# Substitutions in a minibinder against a bacterial acylphosphatase

Target, bacterial acylphosphatase: MQIKDNEGGQGGLLKALHIKVAGRVQGVWFRAGTQKAAQDLDLAGWVRNMPDGAVEIHIQGEKTSVDRLLSWCYHGSCGARVDKVDFNETEVDPLLKGFSIRY

Starting minibinder: SREERIAEALEELIERVKRGEATPEDVVREIARILGLSEEEAMERYRRLAREFPKKFALLIFLDQVINKLEREGVSERILRLIDKVQEAVPNAN

Predicted structure:
């Protein structure tokens, strides 16, 4: 069967998520931990601290890797206490490359 | 300028950390000195973290708290990213 959509990847489906993580998640190395996890999974996107104390993430890439990053968010960095993870599927941004912290 | 002096000092600290030439305590003192923060208060905050976490995690958390504070105070993104690079240079905190 010839499927012509994943020519540049590992052969998986592409997925993008918007994620909001609530709890004690700022000032506990969460943003940098997200960046490291995303880089290890070859995901693109960004992470930032929100004024309300939450962490906001856009993550995109191969579906299985995106799902693994989402799973990581439920535990977070060593010092984090994750109370809630809200997420929704969103569109892949083809202009994003790599994973960065936004300030 | 003051920002350029801070940036240069942070770049030197990044290289020291990459070479393994700085203890966590050294990094805390240098960060405080470079940014004009109280060394005594910075060290006390780090020691409090080090009672709960291994020293390298305590340092990573300390640096994230510094970044968060400076971000709220409107410090330039250039300086924030340099402190982030200090954090990245700390050996693996998995």
């Amino acid at each position: 069967m010839q499927i012509k959509d994943n020519e540049g990847g590992q052969g998986g489906l592409l997925k993008a998520l918007h994620i909001k993580v609530a709890g004690r998640v700022q000032g506990v190395w969460f943003r940098a931990g997200t960046q490291k996890a995303a880089q290890d999974l070859d995901l693109a996107g960004w992470v930032r601290n929100m004024p309300d104390g939450a962490v906001e993430i856009h993550i995109q890439g191969e579906k299985t890797s995106v799902d693994r990053l989402l799973s990581w968010c439920y535990h977070g960095s060593c010092g984090a206490r994750v109370d809630k993870v809200d997420f929704n599927e969103t569109e892949v941004d083809p202009l994003l490359k790599g994973f960065s912290i936004r300030y | 300028s003051r920002e350029e002096r801070i940036a240069e000092a942070l770049e030197e600290l990044i290289e020291r950390v990459k070479r393994g030439e700085a203890t966590p305590e050294d990094v805390v003192r240098e960060i405080a000195r470079i940014l004009g923060l109280s060394e005594e208060e910075a060290m006390e905050r780090y020691r409090r973290l080090a009672r709960e976490f291994p020293k390298k995690f305590a340092l990573l958390i300390f640096l994230d708290q510094v970044i968060n504070k400076l971000e709220r105070e409107g410090v330039s993104e250039r300086i924030l990213r340099l402190i982030d690079k200090v954090q990245e240079a700390v050996p693996n905190a998995n």

All structures and binding changes described here are computational predictions, not experimental observations.

1. The first mutant carried N68D, in binder helix 4, where the asparagine only grazed target Q26, G27, R31 and N49. It outperformed the starting design in silico and became the reference. D68 formed a salt bridge with target R31 and hydrogen bonds to N49 and the G27 backbone, although binder Q87 lost its packing on target W29. A negative charge beside the arginine probably turned a loose approach into a specific pairing.

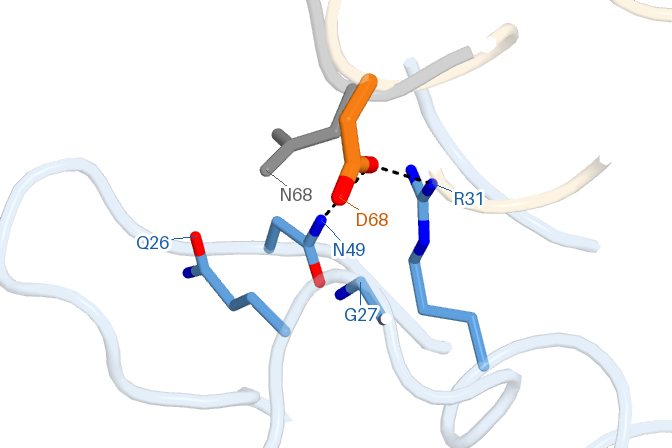
N68D near target Q26, G27, R31 and N49, with the old side chain gray, the new one orange and target residues blue. Here and below, any dashes link polar atoms that lie close in one sampled model; the description keeps to bonds found in a majority of the models.

2. I61L + Q65R altered two helix 4 residues: I61 lay against target V28, and Q65 against target G27, hydrogen bonding to its backbone. Predicted binding was greatly reduced. Both new residues kept these contacts, but R65 sat close to target R24. Repulsion between the arginines was a plausible cause, though the leucine may also have contributed.

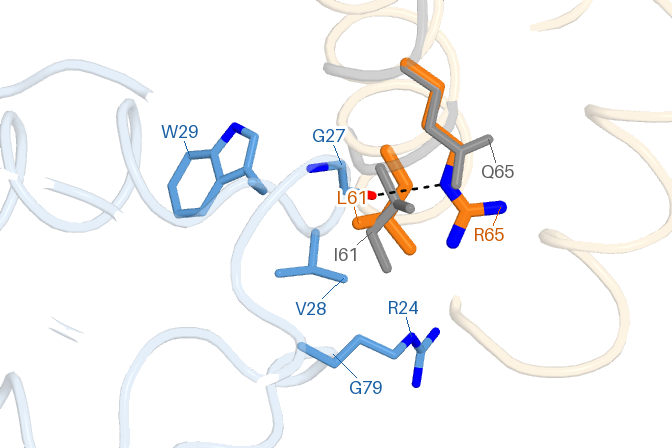
I61L + Q65R with target R24, G27, V28, W29 and G79.

3. In L80G + A93Y, the helix 5 leucine had rested on target Y103, and the alanine, in the binder's tail, had brushed target K36. The pair was predicted to be very harmful, and no reliable binding pose emerged. Glycine removes the packing side chain and tends to destabilize helices, but its effect could not be separated from the tyrosine's.

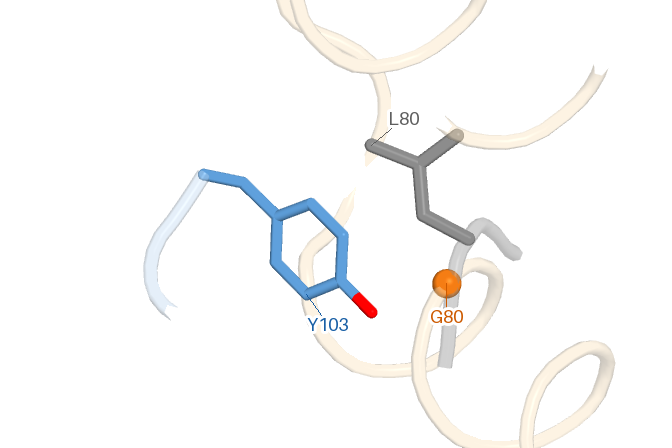
L80G beside target Y103.

4. Q65E + D84V replaced the glutamine bonded to the target G27 backbone and a helix 5 aspartate that skimmed target A32, Q35, I101 and Y103. The mutant underperformed badly in silico, and its placement was uncertain. Glutamate lacks the amide that lets glutamine donate a hydrogen bond, and valine is poorly suited to helices; either could have mattered.

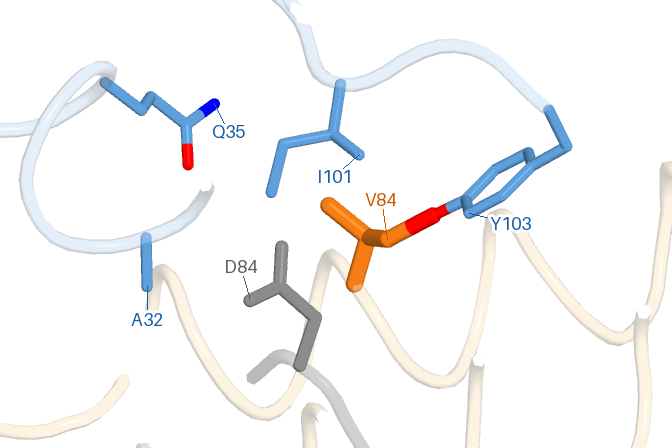
D84V among target A32, Q35, I101 and Y103.

5. F53H + P91L changed a loop phenylalanine lying on target C78 and G79, and a helix 5 proline with no consistent target contact. Predicted binding was improved, and this mutant became the reference. H53 made only light contact with C78 and G79, while L91 settled against target W29 and K36, and binder D84 gained a hydrogen bond to target Y103. Leucine may have added nonpolar contact and steadied the helix end, although neither substitution was made alone.

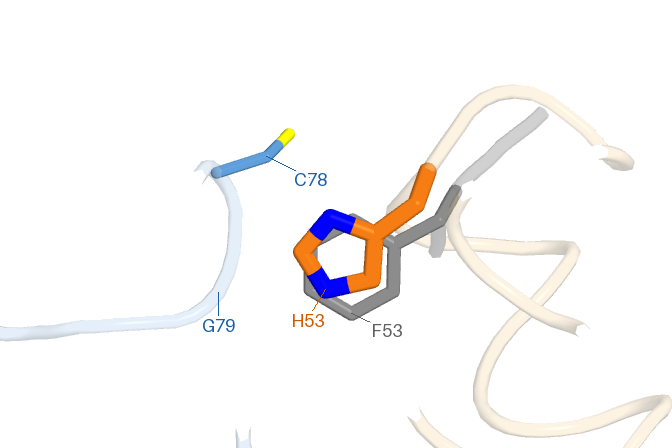
F53H beside target C78 and G79.

6. Next came F57M + D84H. F57, in helix 4, had leaned on target C78, and D84 had hydrogen bonded to target Y103. The pair was predicted to strengthen binding and was carried into the reference. M57 reached target W29 as well as C78, while H84 traded the Y103 bond for one to target Q35 and packed against target A32 and I101. A flexible methionine and a ring able both to pack and to hydrogen bond may each have fitted the surface better.

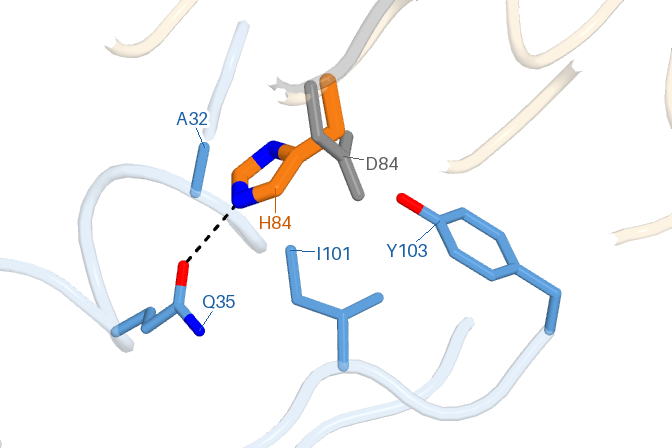
D84H among target A32, Q35, I101 and Y103.

7. D64M + E88L involved a heavily engaged helix 4 residue and a peripheral one in helix 5. D64 hydrogen bonded to the backbone of target G27, V28 and W29 and formed a salt bridge with target R31, whereas E88 just reached target Q35. Predicted binding was sharply reduced, with no dependable pose. Methionine cannot replace a carboxylate held by backbone amides and an arginine, making D64M the likelier cause.

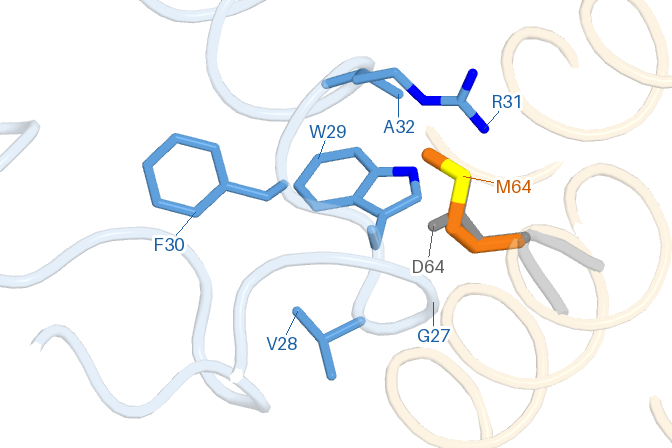
D64M overlaid on the earlier design's pose, with target G27 through A32.

8. L60H + L91M exchanged two leucines, in helices 4 and 5, that both touched target W29; L91 also met target K36. The combination was predicted to be highly harmful and could not be placed with confidence. A polar ring at 60 may have suited the tryptophan poorly, though the methionine's share was unknown.

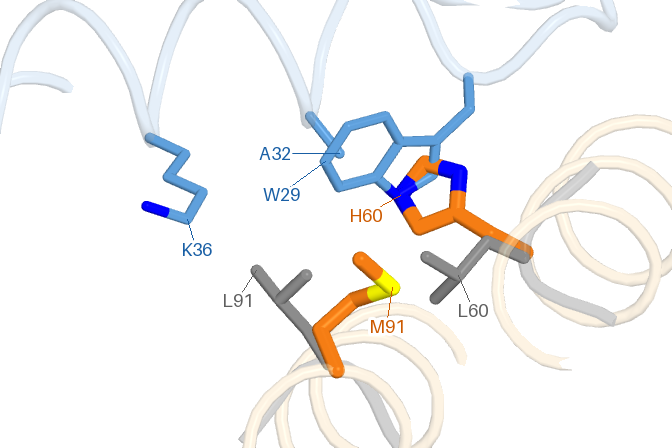
L60H + L91M overlaid on the earlier design's pose, with target W29, A32 and K36.

9. I61F + H84L replaced the isoleucine on target V28 and the histidine that contacted target A32, Q35 and I101. This mutant underperformed the reference by a wide margin in silico, leaving its binding mode unresolved. Phenylalanine may have crowded the target loop, and leucine could not have kept the hydrogen bond to Q35.

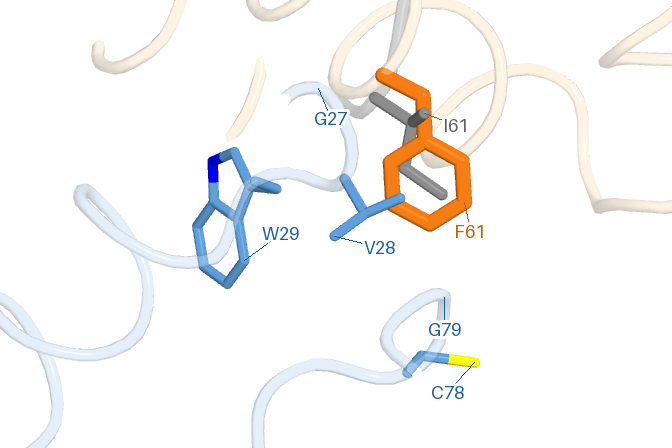
I61F with target G27, V28, W29, C78 and G79.

10. R81L removed a helix 5 arginine that lay along target Y103 and hydrogen bonded to the backbone of target I101. It was predicted to weaken binding. L81 still met Y103 but made no hydrogen bond, suggesting that the arginine's polar tip contributed something that nonpolar contact alone could not.

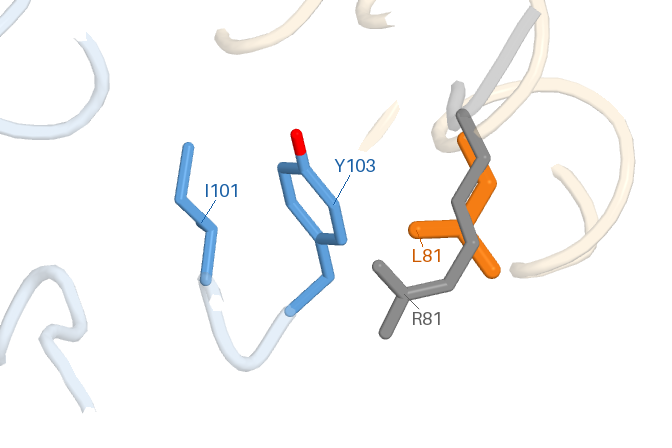
R81L beside target I101 and Y103.

11. L91Q put a polar amide in place of the leucine against target W29 and K36. Predicted binding was strongly reduced. Q91 touched the same residues; elsewhere, binder Q87 regained contact with target W29 and binder H84 lost contact with target A32. The tryptophan ring and the lysine's hydrocarbon stem probably favored a nonpolar partner, so keeping the same neighbors was not enough.

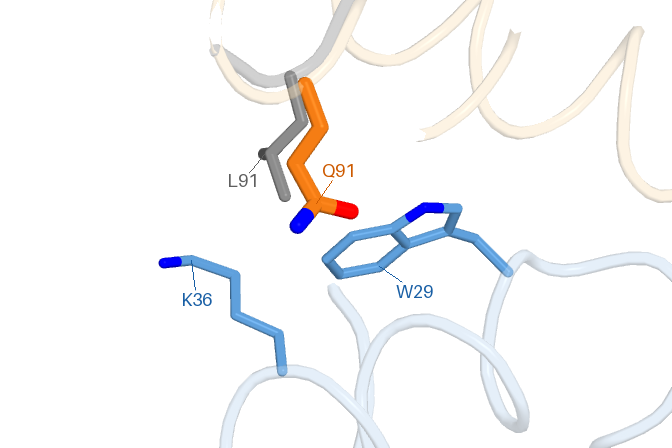
L91Q beside target W29 and K36.

12. M57W + E77W introduced two tryptophans, one for the methionine on target W29 and C78, the other for a helix 5 glutamate at the fringe of target Y103. The mutant underperformed severely in silico and yielded no trustworthy pose. A large, rigid ring may not have fitted where methionine did, but either substitution could have been responsible.

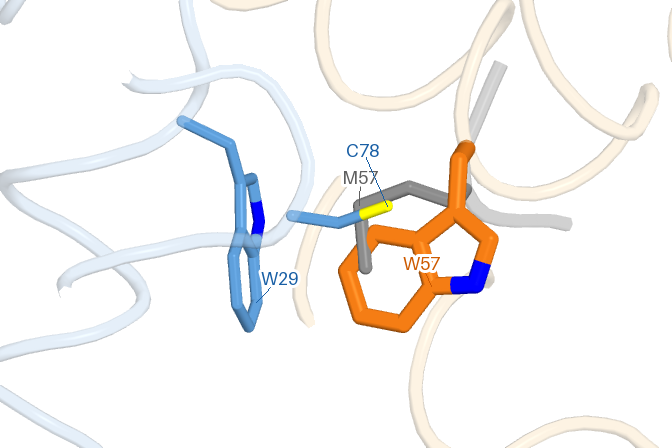
M57W beside target W29 and C78.

13. D68N + L80F restored asparagine in place of the aspartate bound to target G27, R31 and N49, and enlarged the leucine on target Y103. Together they were predicted to weaken binding greatly, and the complex was poorly defined. The reversion removed the charge favored in the first mutant. Since earlier designs had docked with N68, phenylalanine at 80 probably added a problem of its own.

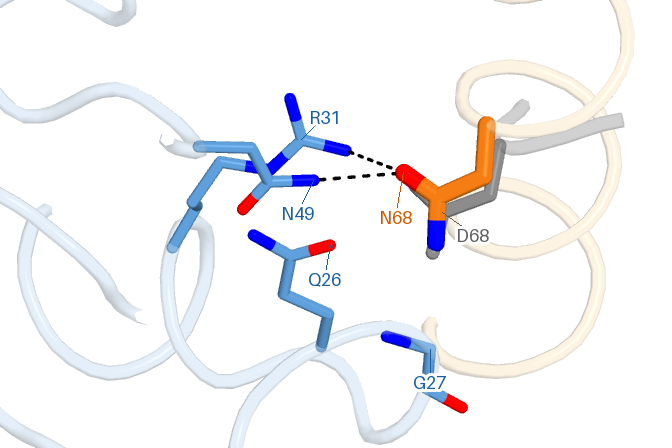
D68N near target Q26, G27, R31 and N49.

14. L60W alone replaced the helix 4 leucine lying against target W29. It was predicted to be very harmful, with no convincing docked arrangement. Tryptophan is largely nonpolar too, so its much greater bulk was the likely difficulty.

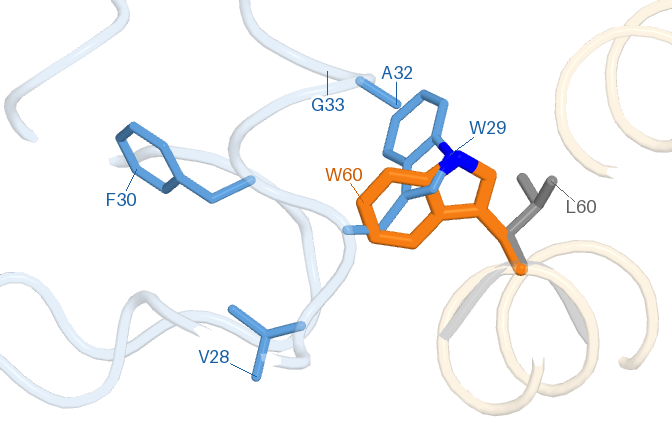
L60W overlaid on the earlier design's pose, with target V28, W29, F30, A32 and G33.

15. L60R placed a long, charged side chain at the same contact with target W29. Predicted binding was again drastically reduced, and the binder's position was uncertain. Arginine can stack on tryptophan, but here it probably lacked room or a way to satisfy its charge.

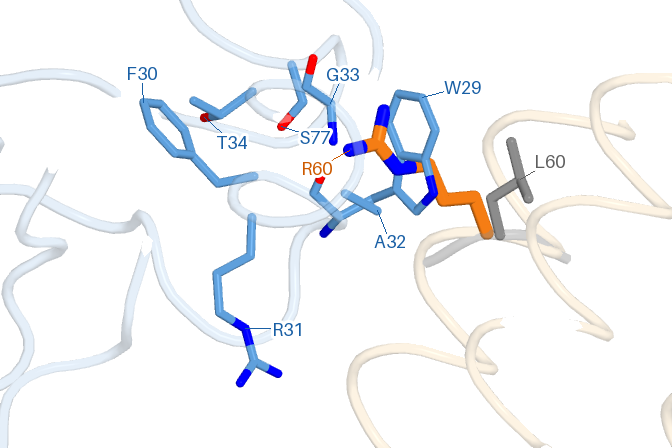
L60R overlaid on the earlier design's pose, with target W29 through T34 and S77.

16. D64K + Q87F reversed the charge of the aspartate bound to target G27–W29 and R31, and replaced a helix 5 glutamine that lightly touched target W29 and A32. The mutant fell far short of the reference in silico, without a reliable pose. Lysine could not accept the backbone hydrogen bonds and would be expected to repel R31, although a contribution from F87 was not excluded.

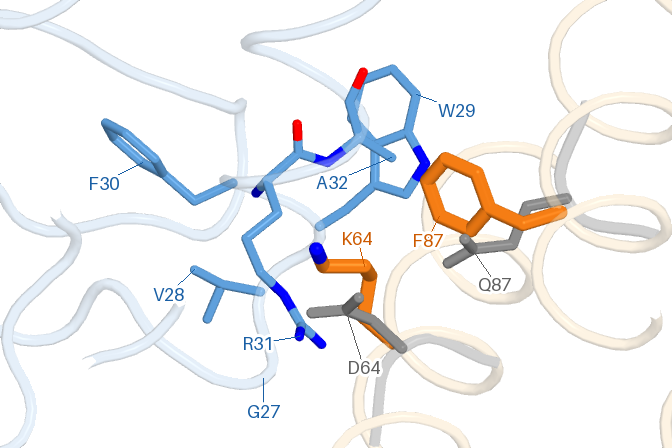
D64K + Q87F overlaid on the earlier design's pose, with target G27 through A32.

17. L60T gave the contact with target W29 a smaller, partly polar residue. It was predicted to weaken binding severely, and no clear binding mode was found. With larger, smaller and charged replacements all faring badly, the site appeared to need both the size and the nonpolar character of leucine.

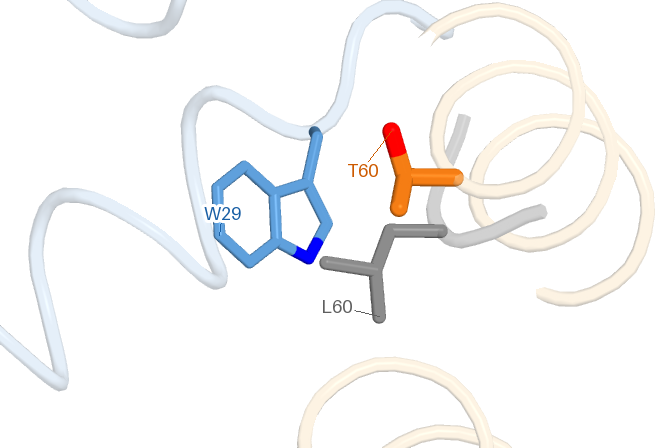
L60T beside target W29.

18. L80M was a conservative exchange of the leucine resting on target Y103. Predicted binding was greatly reduced. M80 still lay against the tyrosine, so the contacts did not explain the loss. Leucine's branched shape may have mattered, which would also fit the mutants containing glycine or phenylalanine here.

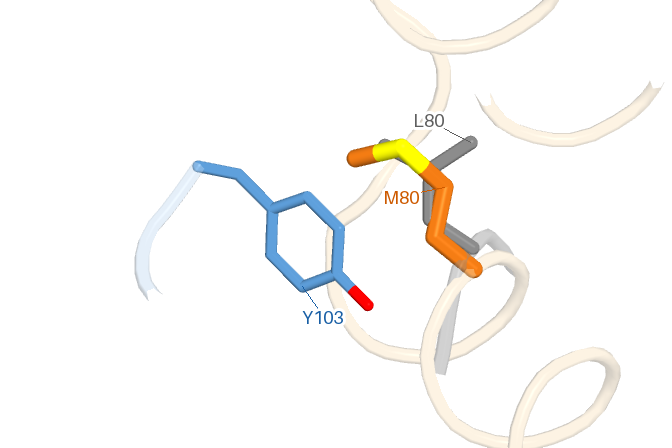
L80M beside target Y103.

19. I61V + E88F shortened the isoleucine on target V28 and put a ring in place of the glutamate bordering target Q35. The pair was predicted to be strongly harmful. V61 met target W29 instead of V28, and F88 lay against target Q35, K36 and Q39. Binder Q87 and L91 gained contact with target A32, and binder N92 hydrogen bonded to target K36, but binder Q65 lost target G27 and binder I67 lost target Y103. The gains along helix 5 apparently did not repay the losses along helix 4.

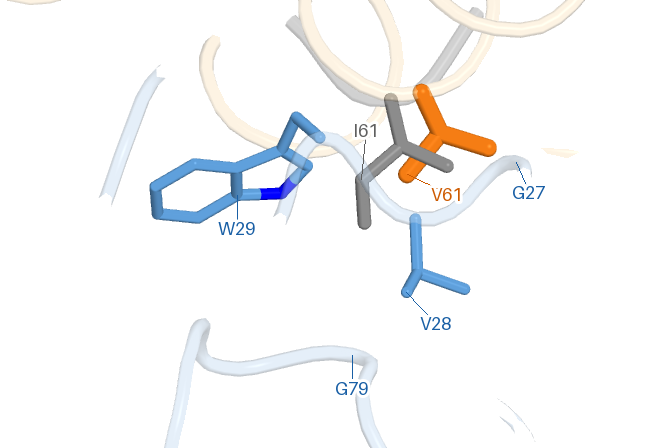
I61V with target G27, V28, W29 and G79.

The best design was the sixth mutant, which accumulated F53H + F57M + N68D + D84H + P91L. It far outperformed the starting design in silico, and its interface was predicted with confidence.

Final minibinder: SREERIAEALEELIERVKRGEATPEDVVREIARILGLSEEEAMERYRRLAREHPKKMALLIFLDQVIDKLEREGVSERILRLIHKVQEAVLNAN

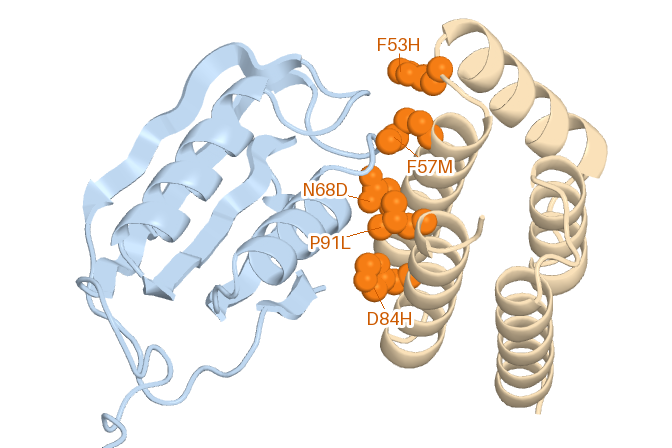
The final complex, with the target pale blue, the binder pale orange and side chains that differ from the start as orange spheres.

Against this target, the predictions favored acidic side chains facing the G27–W29 backbone and R31. Binder D64 and D68 engaged both, E71 added a salt bridge to R31, and neutral Q65 bonded to the G27 backbone. Around target V28, W29 and C78, they favored medium-sized nonpolar residues: binder M57, L60, I61 and L91, with the leucines at 60 and 91 best supported by single substitutions. At the target's C-terminal end, binder I67 and L80 covered Y103, while R81 and H84 combined packing with hydrogen bonds to the I101 backbone and Q35, respectively.

The predictions argued against replacing L60 or L80, even conservatively at 80, against a polar residue at 91, and against losing the hydrogen bond at 81. Evidence from paired substitutions, which was less certain, also disfavored removing the acid at 64, placing a positive charge near target R24, and putting bulky rings at 57 or 61.